Mutations in a minibinder against a cyanobacterial anti-sigma factor antagonist

The target is an anti-sigma factor antagonist from Cyanophyceae.

Target sequence: MSAQVKVLQPSGMMDTKGGIDLRHKIINLLESGTKTVLIDFEQVTFMDSSGLGALVASLQRVRADNARLYLCSLNTQVRMVMELTRLDQVFEMFPDRSAFEAAVAPINQS

Starting binder sequence: RKEKIKKMIEIIKKYPGYPFNEEYPTAHLFFRIFEELLVKNDGDGSFFDVYSDEILEKLLEDFEEYARELENN

The two are predicted to dock like this:
């Protein structure tokens, strides 16, 4: 039985509020039995250290539940923050949803 | 691995970051990010646990390199 991918698409700034919202949604997905989460950053324009912290905490929780977390569509500013902190070598990141689907699993679950 | 994390925490406390600004060197942005991460984790550095041993070693090297840059100002 293949795992169904759940996609979250936050928008705007990944800051204190965006990070809290992201973590809440991830926890809810994990509690419902989700084992594969993709965060699509296409609509995220900026990420600060608060958002980065929430992303790291989300990864720690996903790993604790033996689930997997993937990222895609990061813009230049978000990628710079990830690369500077070497989190680009920790998170599994893809250019877009199509690249994720080719490597991991289809998303079309509607 | 605990000793490396302890050393990085000590470096963060010695070289507190500056507000992000295009005119500041990358080292100030680097330490500002980690200082804020450390504060939000009550200073225990648990966020470092996401790094593999290999990447953590490279990160410590980054810390030491950026610290040297700040000392040469």
């Amino acid at each position: 039985m293949s795992a169904q991918v759940k996609v979250l698409q936050p928008s705007g700034m990944m800051d204190t509020k965006g990070g809290i919202d992201l973590r809440h949604k991830i926890i809810n997905l994990l509690e419902s039995g989700t084992k594969t989460v993709l965060i699509d950053f296409e609509q995220v324009t900026f990420m600060d250290s608060s958002g980065l912290g929430a992303l790291v905490a989300s990864l720690q929780r996903v790993r604790a539940d033996n689930a997997r977390l993937y990222l895609c569509s990061l813009n230049t500013q978000v990628r710079m923050v990830m690369e500077l902190t070497r989190l680009d070598q920790v998170f599994e990141m893809f250019p877009d949803r199509s690249a994720f689907e080719a490597a991991v699993a289809p998303i079309n679950q509607s | 691995r605990k000793e490396k994390i302890k050393k990085m925490i000590e470096i963060i406390k010695k070289y507190p970051g500056y507000p992000f600004n295009e005119e500041y060197p990358t080292a100030h942005l680097f330490f500002r990010i980690f200082e804020e991460l450390l504060v939000k984790n009550d200073g225990d550095g648990s966020f470092f646990d996401v790094y593999s041993d290999e990447i953590l070693e490279k990160l410590l090297e980054d810390f030491e390199e950026y610290a040297r840059e700040l000392e040469n100002n």

All structures are predictions, and each effect on binding comes from a calculated interface score rather than a measurement.

Trial 1 makes Y51W, K58D and L59Y in the starting binder, and scores far below it. In the parent, binder Y51 hydrogen-bonds to the backbone of target T85 and lies against target R86, L87 and V90, while binder K58 and L59 flank R86. The variant cannot be placed reliably, perhaps because tryptophan lacks the hydroxyl and the larger rings crowd this site.

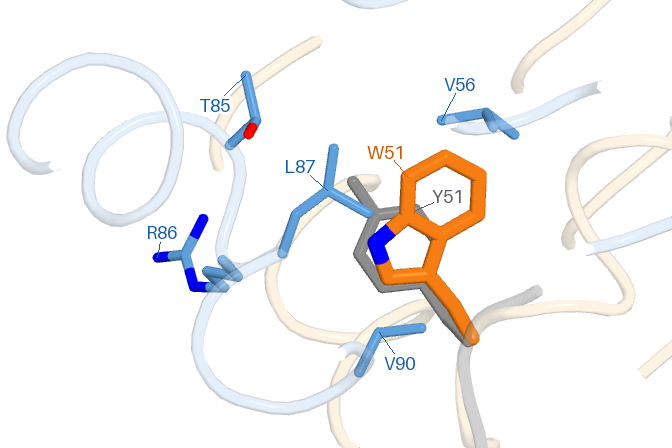
Y51W near target T85, R86, L87 and V90, with the old side chain gray, the new one orange and target residues blue. The close-ups each come from a single predicted structure, whose polar contacts are dashed; the text goes by what most predictions agree on, which may be fewer bonds.

Trial 2 combines Y51D, L59H and D62W, and computed binding goes down sharply. No dependable binding mode emerges. Aspartate cannot cover target L87 and V90 as the tyrosine ring does, and tryptophan cannot replace the salt bridge from binder D62 to target R86.

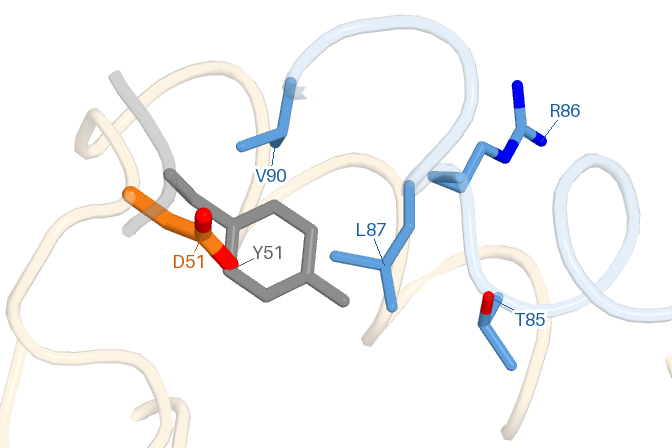
Y51D with target T85, R86, L87 and V90.

Trial 3, with F30Y, K40H, V50E and Y51F, is far inferior by the score. Binder E50 forms a salt bridge with target R63 but abandons valine's nonpolar contacts with target V56, L59 and V90. Binder F51 keeps the ring contacts without the hydrogen bond to target T85. The binder shifts, and its hydrogen bonds to target S49 and S50 also go, so the new charge pair appears to be poor compensation.

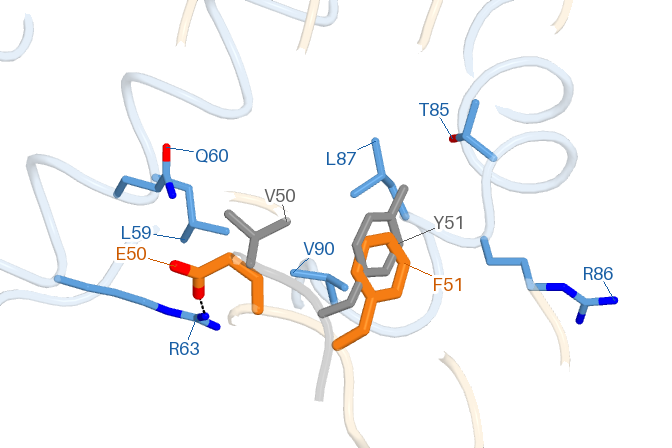
V50E and Y51F among target L59, Q60, R63, T85, R86, L87 and V90.

In trial 4, L29Q, F30V and D62E are expected to reduce affinity. Binder L29 and F30 both rest on target L84 in the parent. The polar glutamine loses that contact, while the smaller valine retains it. Binder E62 preserves the salt bridge to target R86, making thinner nonpolar cover of L84 the likelier cause.

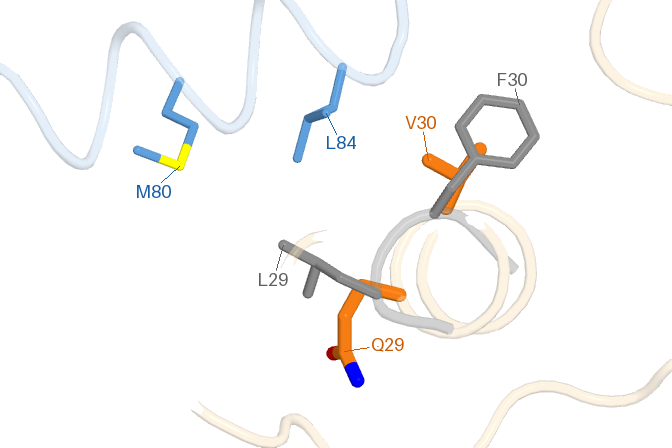
L29Q and F30V beside target M80 and L84.

Trial 5 introduces E36W, L37F, Y51K and D62S, which are expected to hurt greatly. The model finds no trustworthy arrangement. Larger rings replace the binder residues facing target S49 and L52, lysine brings positive charge near target R86, and serine removes that arginine's acidic partner. Any of these could contribute.

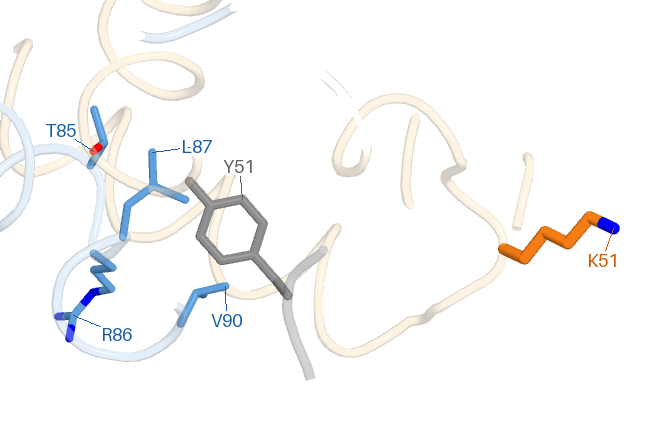
Y51K, overlaid on the parent's pose, with target T85, R86, L87 and V90.

Trial 6 tests V50A, L59I and D62E, and scores well below the parent. Binder I59 and E62 maintain the interactions with target R86. Binder V50, however, sits among target V56, L59, Q60 and V90, and alanine only grazes that patch. An underfilled hydrophobic site is a plausible explanation.

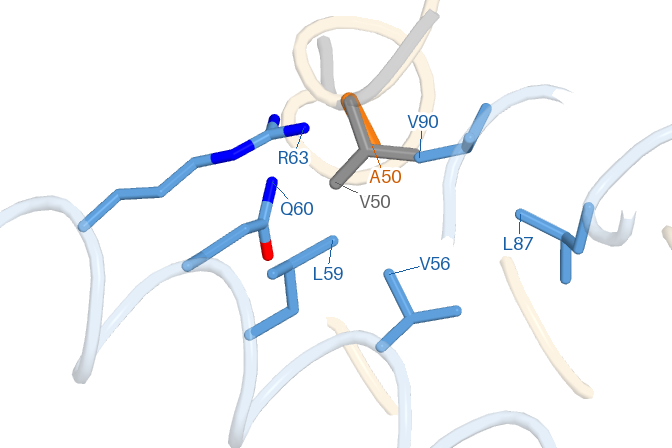
V50A with target V56, L59, Q60, R63, L87 and V90.

With F30I, F47R and Y66F in trial 7, computed binding goes down steeply. Binder R47 makes fuller contact with target V56 and Q60 than phenylalanine does, but it approaches target R23, which probably repels it. Binder I30 still meets target L84, whereas binder F66 loses the tyrosine's contact there.

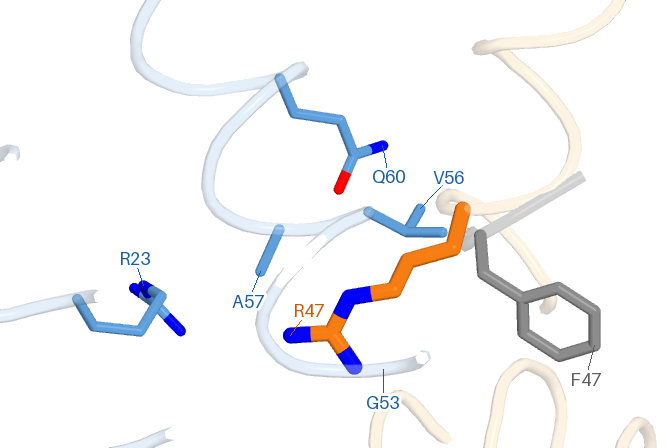
F47R near target R23, G53, V56, A57 and Q60.

Trial 8 brings together F30I, F34L, E36Q and V50L, and is markedly inferior by the score. The parent's phenylalanines cover target L84 and T85, but binder I30 merely brushes T85 and binder L34 has no stable contact. Binder L50 loses target V90 and the backbone hydrogen bond to target R63, while binder Q36 hydrogen-bonds to target S50 instead of S49. Staying hydrophobic seems insufficient when side-chain shape changes.

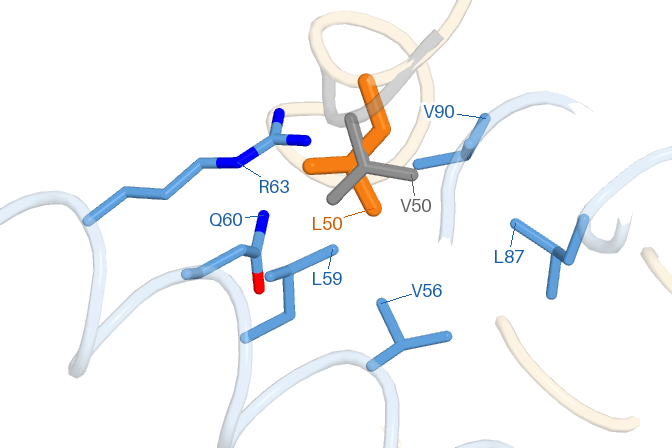
V50L with target V56, L59, Q60, R63, L87 and V90.

The mutations of trial 9, E36D, D49F and D62L, are expected to reduce affinity substantially. The binder's placement becomes uncertain. In the parent, binder E36 hydrogen-bonds to target S49, and binder D49 only skims target Q60. Leucine cannot pair with target R86 as binder D62 does, a likely cost that this combination does not isolate.

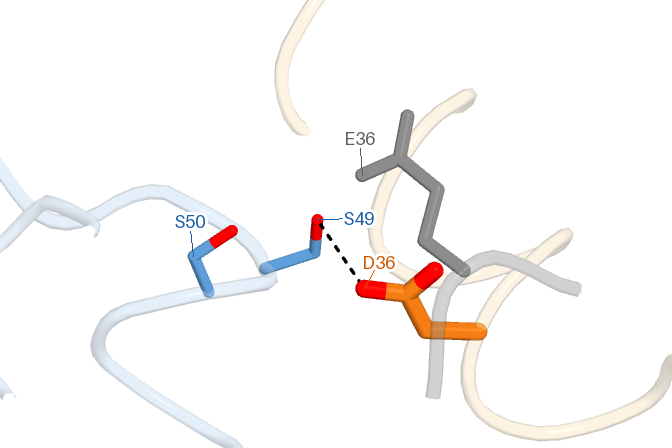
E36D beside target S49 and S50.

Trial 10 applies V50T, K58L and L59T, and scores far below the parent. The binder moves, none of the mutated residues holds a contact, and binder Y51 comes away from target R86. Threonine resembles valine in shape, but its hydroxyl may be poorly suited to the nonpolar patch around target V56 and V90.

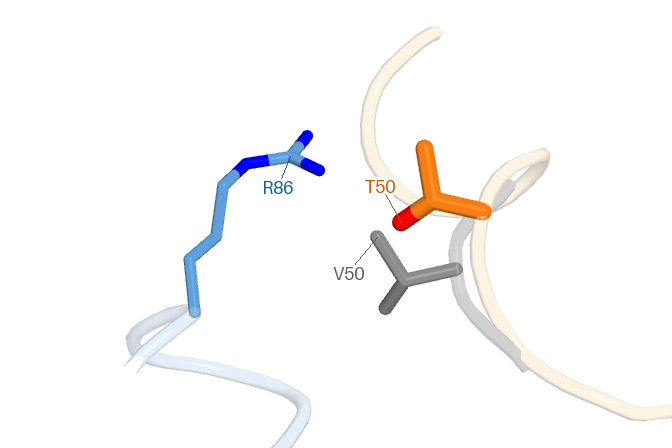
V50T and target R86, with the parent overlaid on the new pose.

For trial 11, the mutations are V50L, K58N and Y66I, and computed binding goes down. Binder N58 remains against target R86, but binder L50 misses target V56 and V90, and binder I66 no longer reaches target L84. Hydrogen bonds from binder E36 to target S49 and from the binder S46 backbone to target Q60 also disappear. Leucine again seems to fit less snugly than valine.

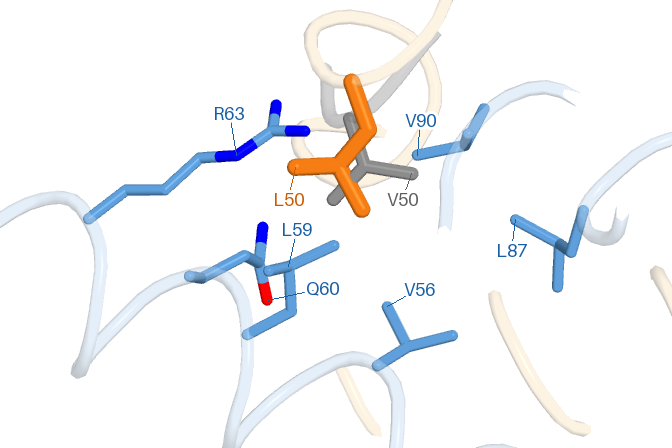
V50L among target V56, L59, Q60, R63, L87 and V90.

Trial 12 carries L29M, Y51Q and K58W, and is expected to hurt considerably. No reliable complex is predicted. Glutamine can form hydrogen bonds but lacks the broad ring that binder Y51 lays against target R86, L87 and V90. The changes facing target L84 and R86 may add to the loss.

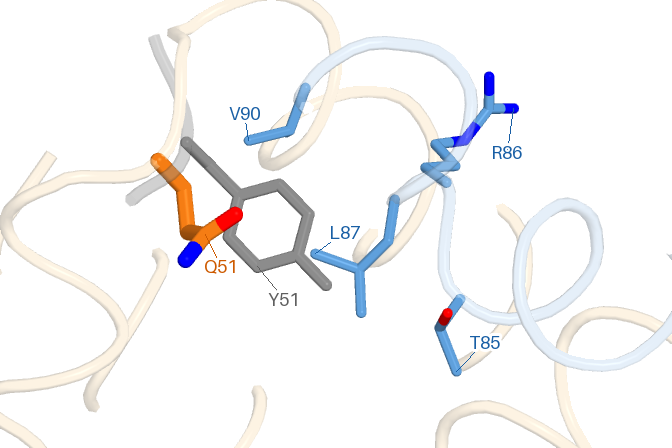
Y51Q, superimposed on the parent's pose, with target T85, R86, L87 and V90.

In trial 13, I33L, F47V and Y66F score about level with the parent, which is retained. Binder L33 extends isoleucine's contact with target T85 to S49, V81 and L84. Binder V47 stays peripheral, binder F66 keeps target L84, and the hydrogen bond from binder E36 to target S49 is lost. Gains and losses may cancel.

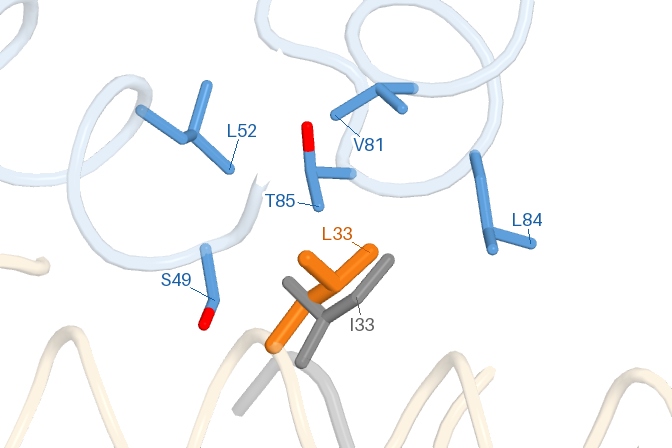
I33L with target S49, L52, V81, L84 and T85.

Trial 14, comprising F30I, F47I, K58S and Y66F, is much inferior by the score. Binder I30 stays on target L84, but binder F66 leaves it and binder S58 scarcely reaches target R86. Since F66 holds its contact in trial 13 and loses it whenever paired with F30I, the ring of binder F30 may help organize this region.

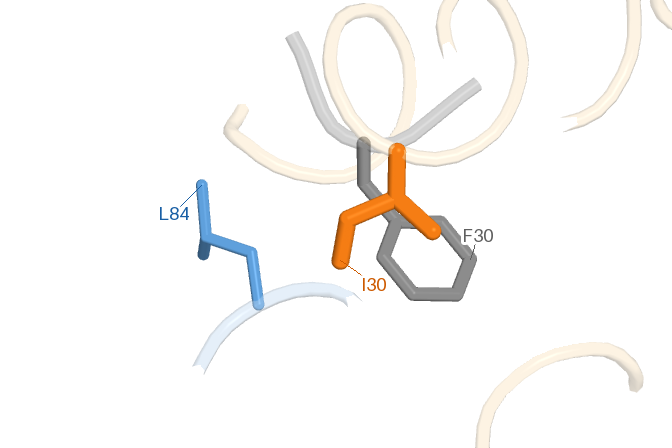
F30I beside target L84.

Trial 15 makes V50D, Y51F, I55Y and L59W, and computed binding goes down heavily. The binder has no well-defined position. Aspartate puts charge where valine meets a largely nonpolar patch, and phenylalanine lacks the hydroxyl for bonding to target T85. Larger rings at binder positions 55 and 59 may also crowd target R86 and Q89.

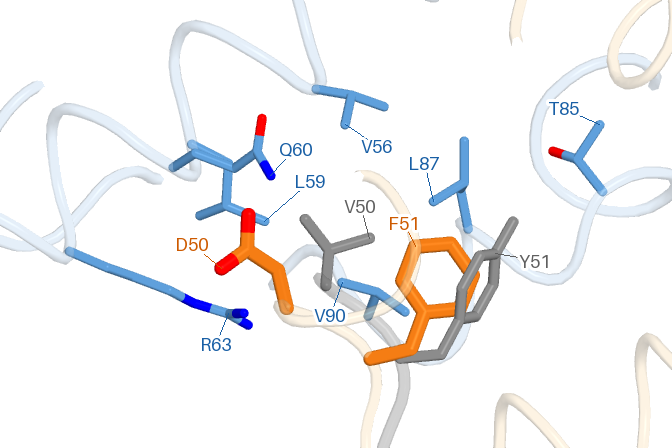
V50D and Y51F, overlaid on the parent's pose, with target V56, L59, Q60, R63, T85, L87 and V90.

Trial 16 introduces I11L, E36G and F47L, which are expected to enhance affinity. Binder position 11 has no stable target contact before or after, and binder L47, like phenylalanine, only skims target V56 and Q60. Glycine gives up the hydrogen bond from binder E36 to target S49, so that bond appears dispensable. The contacts do not explain the gain. This variant becomes the parent.

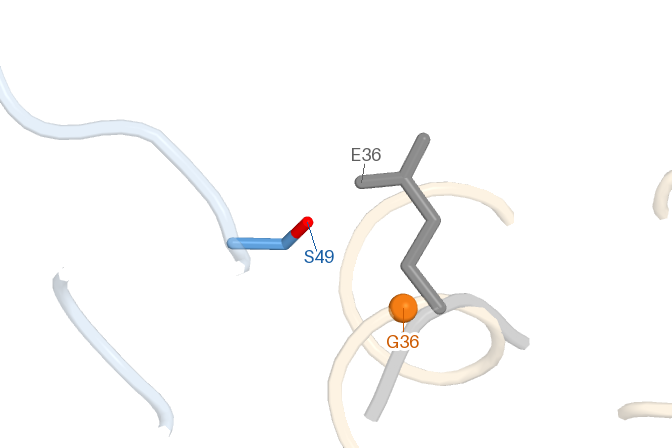
E36G beside target S49.

Trial 17 adds F30K, F34S and D62E, and scores far below the new parent. Binder K30 and S34 hardly reach target L84 and T85, and binder Y66 also loses L84. Binder E62 keeps the salt bridge to target R86, and binder L47 gains contact with target V56 and A57. Removing the aromatic cover probably outweighs that gain.

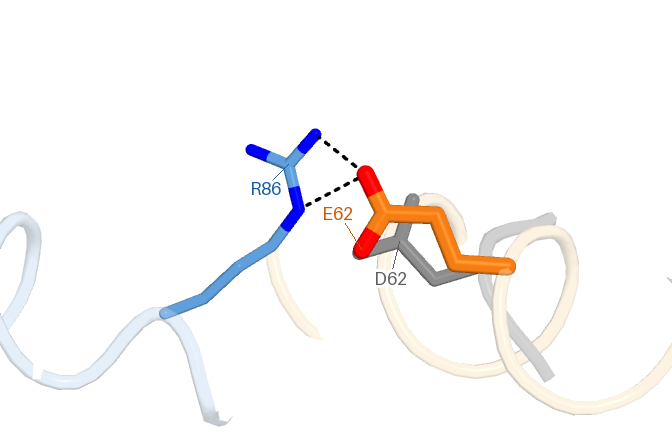
D62E with target R86.

With T26E, I33L, L37M and K58A, trial 18 is superior by the score. Binder I33 meets target V81 in this parent, whereas leucine also reaches target S49, L52 and T85. The flexible binder M37 keeps target L52 and adds G53 and T85. Binder E26 settles against target L84, which threonine only grazes, and binder A58 still touches target R86. Fuller packing probably helps, though no single mutation can be credited. All four are carried forward.

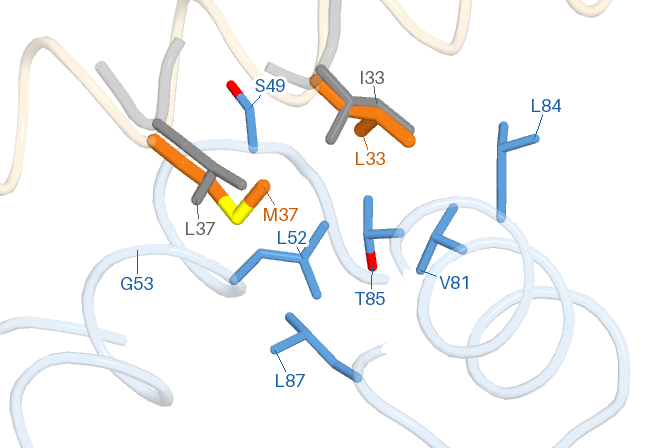
I33L and L37M among target S49, L52, G53, V81, L84, T85 and L87.

Trial 19 tests L33T, K40Q, L47F and D49T, and is expected to reduce affinity greatly. The prediction settles on no credible binding mode. The short, polar threonine probably cannot fill the space that binder L33 occupies between target L52, V81 and T85. Changing binder K40, which rests on target S50, may also matter.

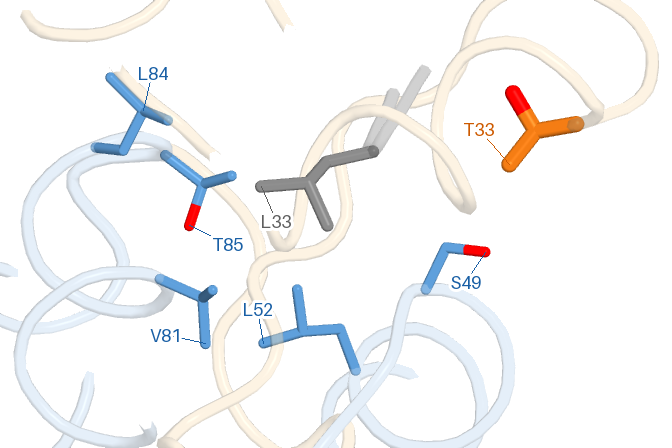
L33T, superimposed on the parent's pose, with target S49, L52, V81, L84 and T85.

The best design is that of trial 18. It carries I11L, T26E, I33L, E36G, L37M, F47L and K58A, scores above the starting binder, and has a confidently predicted interface.

Final binder sequence: RKEKIKKMIELIKKYPGYPFNEEYPEAHLFFRLFEGMLVKNDGDGSLFDVYSDEILEALLEDFEEYARELENN

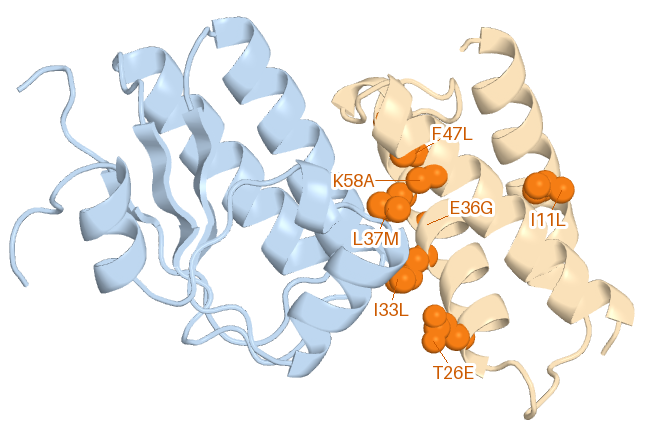
The final complex, with the target pale blue, the binder pale orange and side chains that differ from the start as orange spheres.

The predictions favor a binder that covers the target's nonpolar surfaces closely, although every trial combines mutations and so each preference is an inference. On the binder's second helix, they favor leucine at 33 and methionine at 37 against target L52 and its neighbors, with L29, F30 and F34 over target L84 and T85. Binder Y66 adds further cover of L84. Binder position 50 is best served by valine against target V56, L59 and V90, and position 51 by tyrosine, which supplies both a ring and a hydrogen bond to the target T85 backbone. Target R86 is best surrounded by binder I55, L59 and the acidic D62.

Binder positions 36 and 58 can be small. The predictions argue against shrinking the binder's aromatic residues at 30 and 34, putting polar residues at 33 or 50, replacing Y51, removing the acid at 62, or placing positive charge at 47 near target R23.